Changing a nanobody against a Rhodopseudomonas DUF1488 protein

The target is a DUF1488 domain-containing protein from Rhodopseudomonas.

Target sequence: MAFTSGSFQGYDEDRSVVLFSMINGDSEVPCAISADAMDFIDGAKRTAPAQREQQFMRLRASIESRAERKFARAELEGRPAGIILRSIDFR

Starting nanobody, numbered sequentially along the chain: EVQLVESGGGTVQPGGSLRLSCEVSGTTVDTYILGWDRQAPGKQRELVATIYRGGLTAYADSVKGRFAISRDKDKNTVYLEMNNLKPEDTAVYYCDVNESLISLSDDGVSWGQGTQVTVSS

A model of the two together, with the target as the first chain:
Amino acid sequence: MAFTSGSFQGYDEDRSVVLFSMINGDSEVPCAISADAMDFIDGAKRTAPAQREQQFMRLRASIESRAERKFARAELEGRPAGIILRSIDFR
Amino acid sequence: EVQLVESGGGTVQPGGSLRLSCEVSGTTVDTYILGWDRQAPGKQRELVATIYRGGLTAYADSVKGRFAISRDKDKNTVYLEMNNLKPEDTAVYYCDVNESLISLSDDGVSWGQGTQVTVSS
Repeated sequence: MAFTSGSFQGYDEDRSVVLFSMINGDSEVPCAISADAMDFIDGAKRTAPAQREQQFMRLRASIESRAERKFARAELEGRPAGIILRSIDFR
Repeated sequence: EVQLVESGGGTVQPGGSLRLSCEVSGTTVDTYILGWDRQAPGKQRELVATIYRGGLTAYADSVKGRFAISRDKDKNTVYLEMNNLKPEDTAVYYCDVNESLISLSDDGVSWGQGTQVTVSS
């Protein structure tokens, strides 16, 4: 079953991550991407917290493609188990 | 307050089977993402299986095809069916229950003492 876009769930400034989800059938899989990873993809140096949602939406296709790949490889992390993307995942 | 009670562990021979149970109280099993972890002596705790709210399951490569996670809404219980058990499966098994978004630096709380599974000849 293929993954599709879920929801943008917010920017957690304390942890410097964007939280989002992806959908597989009726299941919602929790995901996160670090601010550093988004800046790496974007070529940015210091994106303001207020700009993180727009940045995510601009990069969404790349972010979601990599999340799907990690899920297919069973590279799950966290509690609940989900997909966490960091700069290394885009090198 | 969510409480979890794991049971069903024991000693079996290689190739044997066990079914672990996790009784959940304080919430319902269909509103949370549920999972099983394990920790063998001298090793780090590792993810074994997860069941998402809509029924999607995911497994560690080491158990794929041998273990099955499931839930029963009427009994408010999560199960882990373990088949074709190997000595490498020896560990304390823990269930976990999580409602919210993924945590990057903090794992779910261990609920109780877990249940011991020992696979020996």

Every structure and every shift in binding described here comes from a computer model, not from a lab measurement.

1. The first mutant combines Y52A, G55S and A58R in the binder's CDR2. Tyr52 rests against target Val29, Pro30 and Phe71 and hydrogen-bonds to Ala81's backbone. Gly55's backbone bonds to target Ser27, and Ala58 touches Phe71. Predicted binding is weaker, and the model cannot place the binder reliably. Losing the aromatic ring is a plausible cause, though any of the changes could contribute.

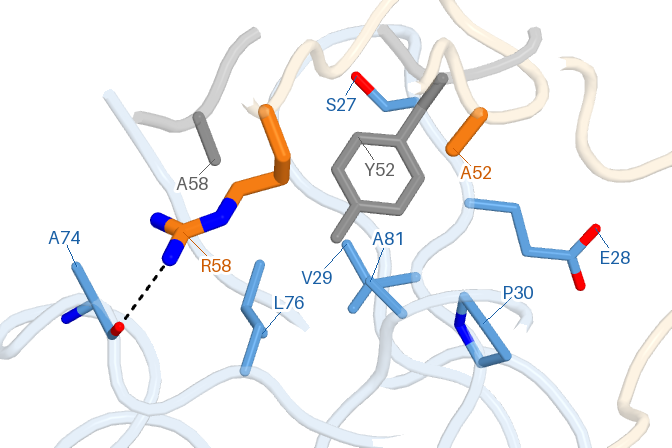
Y52A and A58R near target Val29, Pro30 and Leu76, with old side chains gray, new ones orange and target residues blue. Here and below, any dashes link polar atoms that lie close in one sampled model; the discussion ignores those that don't recur across predictions.

2. Next come T50V, Y52D and S100G. Besides Tyr52, these replace Thr50, which touches target Ala81, and Ser100, which grazes target Pro80. The mutant underperforms badly in silico, with no dependable pose. A charged aspartate probably suits Tyr52's nonpolar surroundings poorly, but its effect is not isolated.

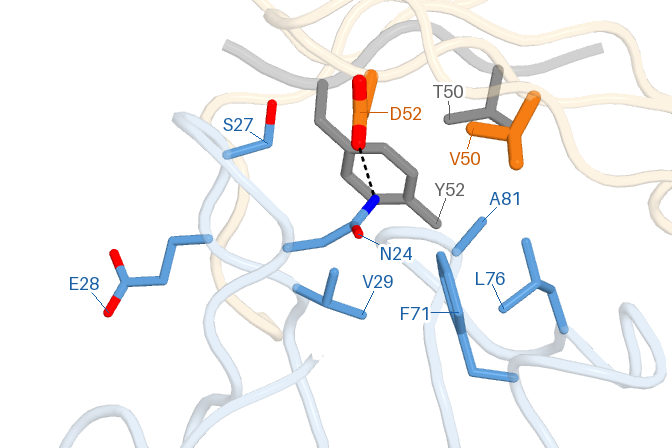
Y52D and T50V near target Val29, Phe71 and Ala81.

3. Y52R alone replaces the ring lying against target Val29, Pro30 and Phe71. By the model, this mutant is less likely to bind. Its contacts are uncertain, but the result suggests that a long, charged side chain cannot stand in for tyrosine on this hydrophobic patch.

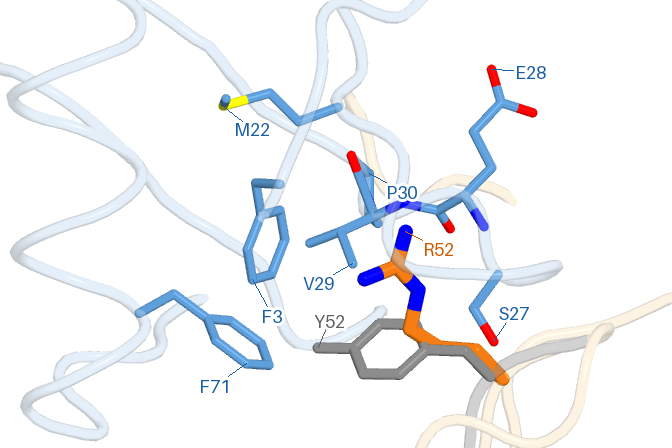
Y52R, overlaid on the earlier pose, near target Val29, Pro30 and Phe71.

4. In CDR3, N98H replaces an asparagine that touches target Pro80. Predicted binding weakens, and the binder's placement is uncertain. The histidine ring may be too bulky beside the proline.

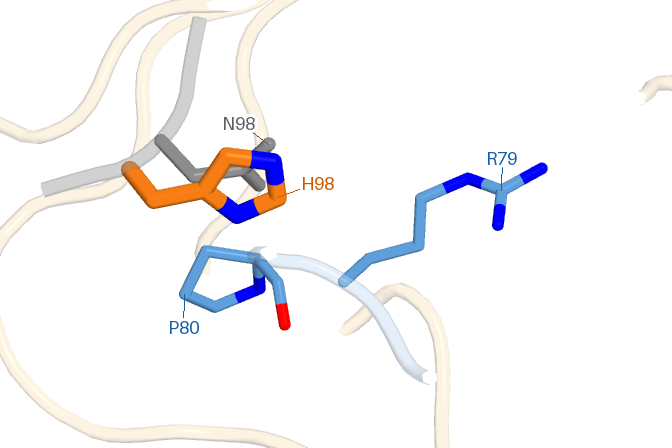
N98H beside target Arg79 and Pro80.

5. N98S puts serine at the same contact with target Pro80. It outperforms the start in silico and becomes the best design so far. Ser98 still touches Pro80, and binder Leu101 now reaches target Glu28. A smaller polar side chain may let the loop settle more comfortably.

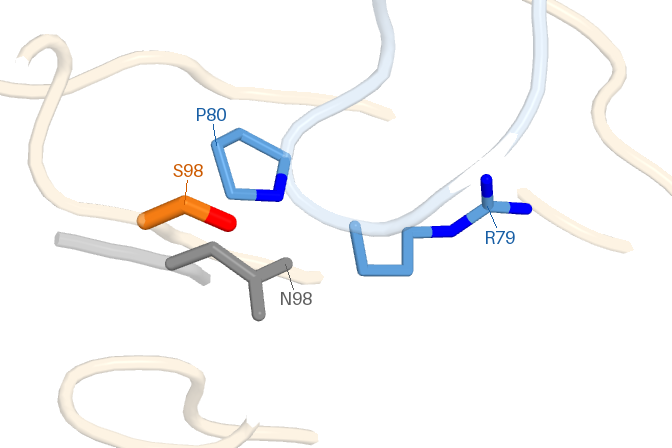
N98S beside target Arg79 and Pro80.

6. S103Y enlarges a CDR3 serine that only brushes target Pro80. Predicted binding is about the same, so the change is not kept. The tyrosine spreads across target Pro30, Cys31, Ala32, Glu77, Gly78, Pro80, Gly82 and Ile84 and hydrogen-bonds to Glu77's backbone. More contact does not necessarily improve a prediction.

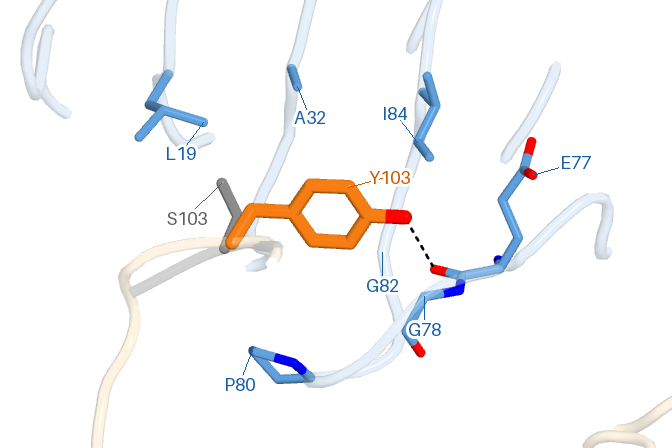
S103Y among target Ala32, Glu77, Pro80 and Ile84.

7. I102R replaces a CDR3 isoleucine that scarcely reaches target Pro80. Predicted binding is stronger, and the change is carried forward. Arg102 lies against target Gln9 and Leu19 and hydrogen-bonds to Gln9's backbone. Binder Ser103 gains contact with target Cys31, while Leu101 leaves target Glu28. Arginine's length and polar tip probably help it use a strand that isoleucine misses.

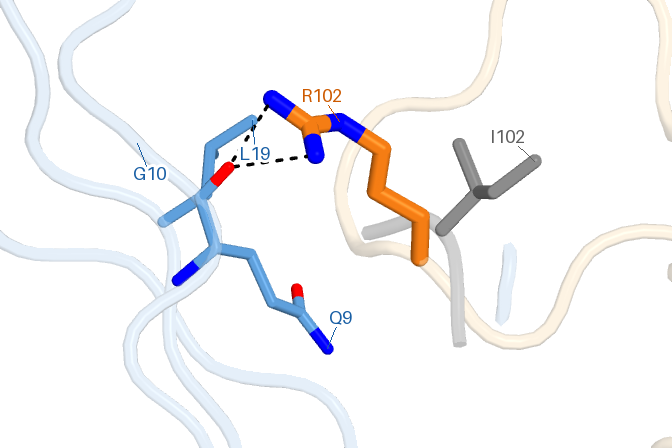
I102R near target Gln9, Gly10 and Leu19.

8. S100N and D106G come together in CDR3. Ser100 grazes target Pro80, and Asp106 forms a salt bridge with target Arg15. The model finds this mutant more likely to bind, making it the best design so far. Asn100 stays peripheral, while Gly106 bonds backbone to backbone with target Arg79. Binder Ser103's backbone now bonds to Arg15, Leu104 takes over its contacts with target Pro30 and Cys31, and Arg102 leaves target Leu19. Glycine's flexibility may permit this rearrangement, though neither change is tested alone.

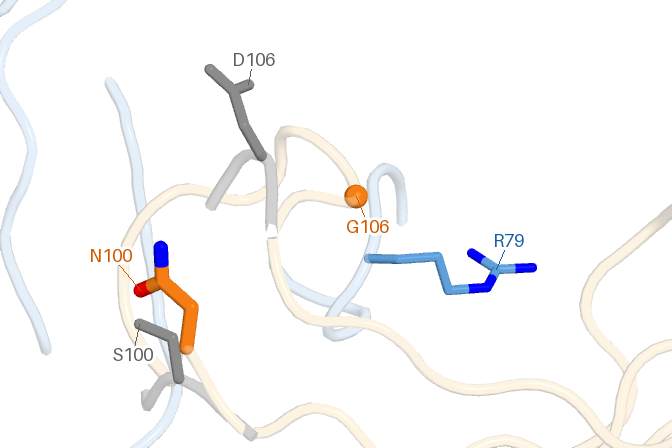
D106G and S100N near target Arg79, with the old binder overlaid on the new pose.

9. V109A trims a CDR3 valine that leans on target Arg79. Predicted binding is much weaker. Ala109 hardly reaches Arg79, and binder Leu104 loses contact with target Gly82. Position 109 seems to need enough bulk to support the arginine.

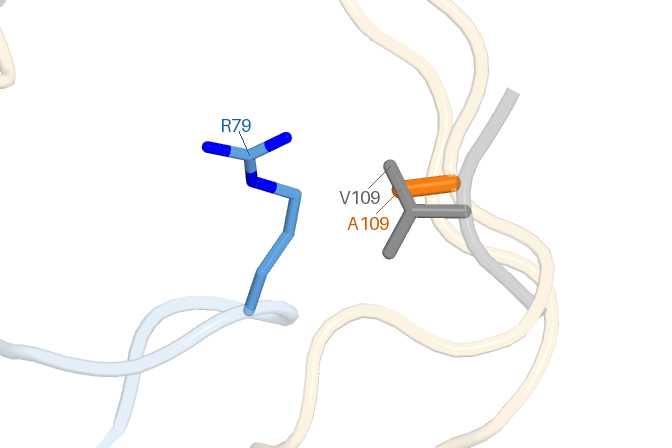
V109A beside target Arg79.

10. S98D puts a negative charge where the binder's serine meets target Pro80. The mutant is far less likely to bind, by the model. Asp98 still touches Pro80 and binder Ser105 gains target Arg15, but Tyr52 and Ala58 both lose target Phe71. A carboxylate may be costly to bury here, shifting the binder enough to disturb CDR2.

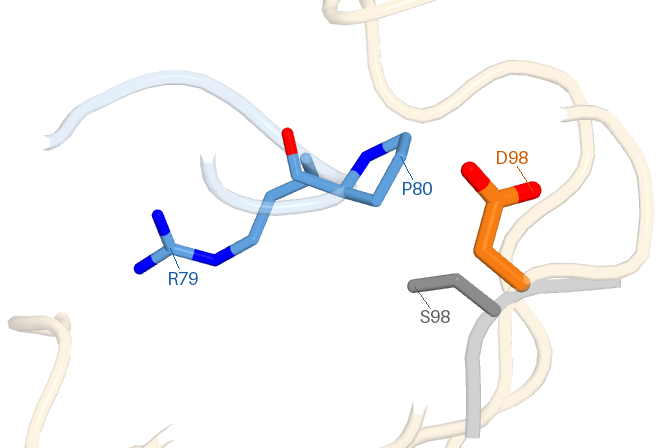
S98D beside target Arg79 and Pro80.

11. In CDR1, I33L alters a residue that spans target Pro30 and Pro80. It underperforms the best design so far in silico. Leucine keeps Pro80 but loses Pro30, suggesting that the branching of this side chain matters even when its size is unchanged.

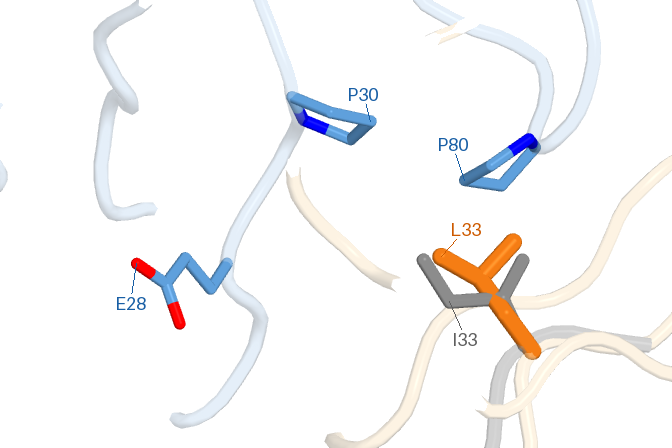
I33L near target Glu28, Pro30 and Pro80.

12. S98A and S105G remove two binder hydroxyls. Ser98 touches target Pro80, and Ser105 bonds backbone to backbone with target Arg79. Predicted binding is far weaker. Ala98 keeps its contact, but Gly105 loses the bond. Ser103 and Leu104 lose target Arg15 and Gly82 respectively, although Leu101 and Arg102 gain interactions with target Glu28 and Gln9. A looser loop or the missing hydroxyl at 98 could be responsible.

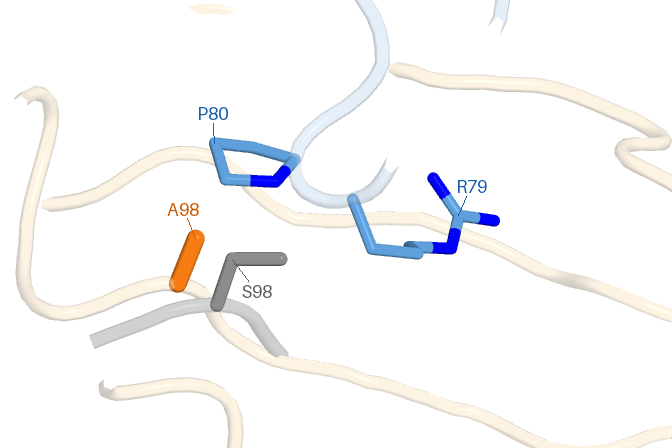
S98A beside target Arg79 and Pro80.

13. This mutant carries G55V, S98G and L101F. Gly55's backbone bonds to target Ser27, Ser98 meets target Pro80, and Leu101 skims target Pro30 and Pro80. It underperforms by a wide margin in silico, and no reliable pose emerges. Removing one glycine and adding another may reshape both loops, but the effects cannot be separated.

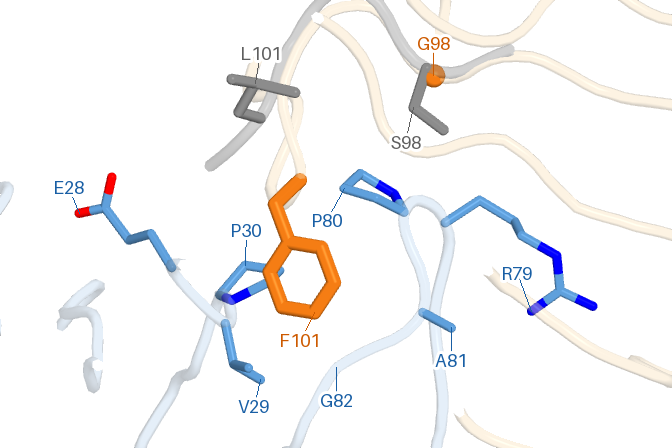
L101F and S98G, overlaid on the earlier pose, near target Glu28, Pro30 and Pro80.

14. I33K, Y52R and T57E introduce charges. Ile33 spans target Pro30 and Pro80, Tyr52 covers target Val29, Pro30 and Phe71, and Thr57 just grazes Phe71. The model rates binding much less likely and cannot settle on a placement. Charges on this nonpolar surface are a likely problem, consistent with Y52R alone.

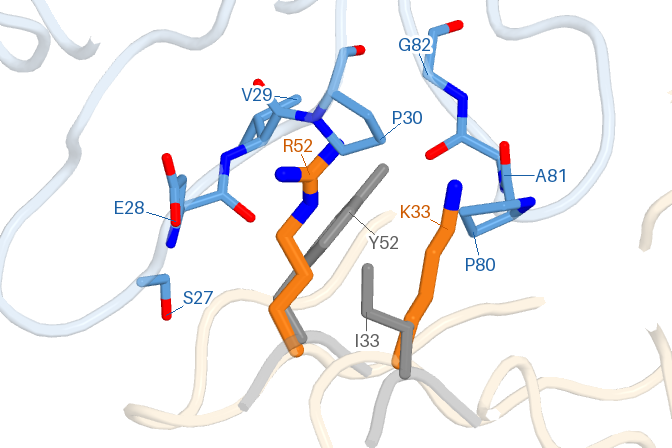
Y52R and I33K, overlaid on the earlier pose, near target Val29, Pro30 and Pro80.

15. Y32N, D107E and V109T come next. Binder Tyr32 and Asp107 have no consistent contact with the target, while Val109 leans on target Arg79. Predicted binding is stronger, and all three changes are carried forward. Asn32 and Glu107 also lack steady contacts, and Thr109, branched like valine, stays against Arg79. The contacts do not explain the gain.

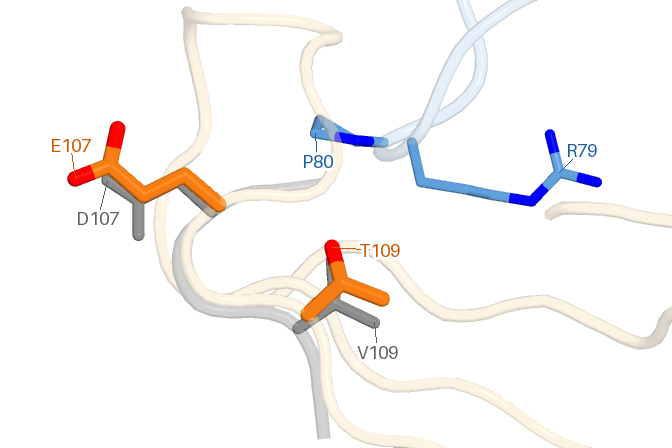
V109T and D107E with target Arg79 and Pro80.

16. A58M, S98L and T109Y enlarge binder residues that touch target Phe71, Pro80 and Arg79, respectively. The mutant falls far short of the best design so far in silico. Its pose is unreliable, and crowding at any of these sites could be the cause.

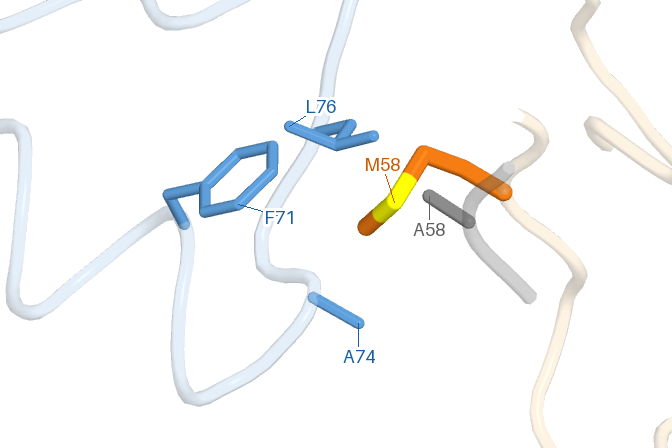
A58M near target Phe71, Ala74 and Leu76.

17. G55S is paired with L104R. Gly55's backbone bonds to target Ser27, while Leu104 nestles among target Pro30, Cys31, Ala32, Gly82 and Ile84 and bonds to Arg79's backbone. Predicted binding is much weaker. Ser55 adds hydrogen bonds to target Asp26, and Arg104 adds one to target Pro80's backbone but loses Cys31, Gly82 and Ile84. Binder Tyr52, Leu56 and Ser103 also lose contacts. The new bonds probably fail to repay the lost packing, though either change could contribute.

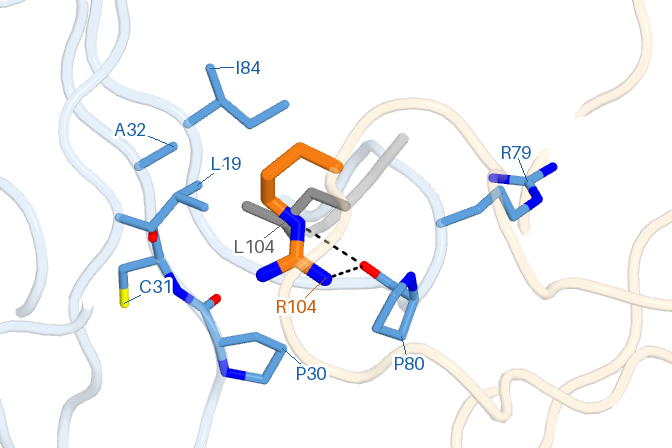
L104R among target Pro30, Cys31, Ala32 and Ile84.

18. T50I, Y52F and S103M each remove a hydroxyl. Thr50 touches target Ala81, Tyr52 bonds to that residue's backbone, and Ser103's backbone bonds to target Arg15. By the model, this mutant is far less likely to bind. Ile50 still touches Ala81, and Phe52 keeps the ring contacts without the hydrogen bond. Met103 spreads over target Pro30 to Ala32 and Gly82 to Ile84, while binder Ile33 loses target Pro80 and Leu47 loses target Arg79 and Ala81. The missing tyrosine hydroxyl or displacement by the larger side chains may be to blame.

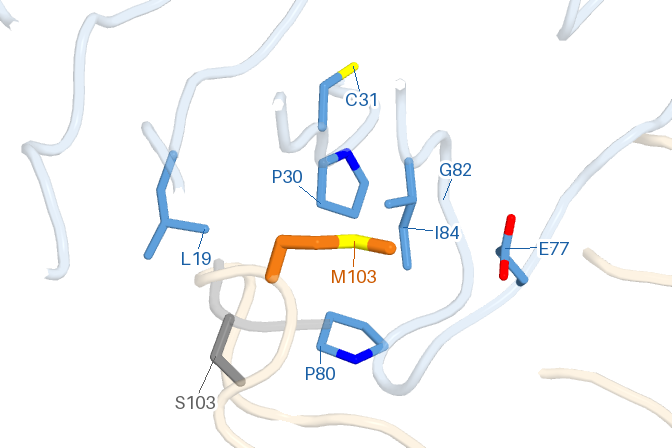
S103M among target Pro30, Cys31, Gly82 and Ile84.

19. S98N restores the original asparagine where serine touches target Pro80. Predicted binding is essentially unchanged, and serine stays. Asn98 keeps Pro80 and bonds to target Arg79's backbone, while binder Thr109 loses its contact with Arg79. These effects may cancel, and serine's earlier advantage seems to depend on the surrounding loop.

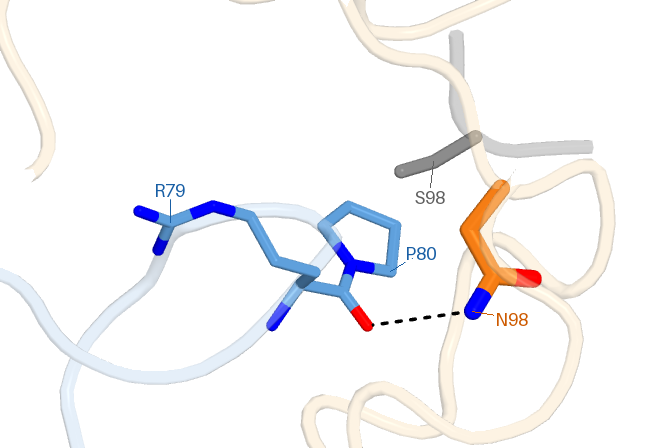
S98N beside target Arg79 and Pro80.

The best design overall is mutant 15, which carries Y32N, N98S, S100N, I102R, D106G, D107E and V109T. Its predicted binding is far stronger than the start's, and the model is confident of its interface.

Final sequence: EVQLVESGGGTVQPGGSLRLSCEVSGTTVDTNILGWDRQAPGKQRELVATIYRGGLTAYADSVKGRFAISRDKDKNTVYLEMNNLKPEDTAVYYCDVSENLRSLSGEGTSWGQGTQVTVSS

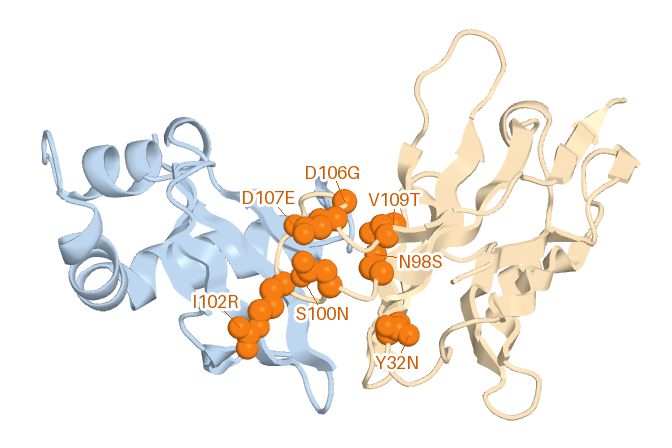
The final complex, with the target pale blue, the binder pale orange and side chains that differ from the start as orange spheres.

The predictions favor a binder that fits closely around two target stretches, Val29 to Ala32 and Arg79 to Ile84. Binder Ile33 spans the two prolines there, and Tyr52 supplies both a ring for target Val29, Pro30 and Phe71 and a hydroxyl for Ala81's backbone. Nearby, the backbone of binder Gly54 to Leu56 holds target Ser27, and framework Asp37 forms a salt bridge with target Arg79.

In CDR3, the model favors a small, neutral, polar residue at 98, arginine at 102, hydrophobic leucine at 104, and a branched threonine or valine at 109. The backbone from Leu104 to Gly106 hydrogen-bonds to target Arg79, so loop shape probably matters too. The predictions argue against charge at 52 or 98, a bulky residue at 98, leucine at 33 and alanine at 109. Combined changes also cast doubt on charge at 33 or 104, and larger side chains at 103 add contacts without any predicted gain.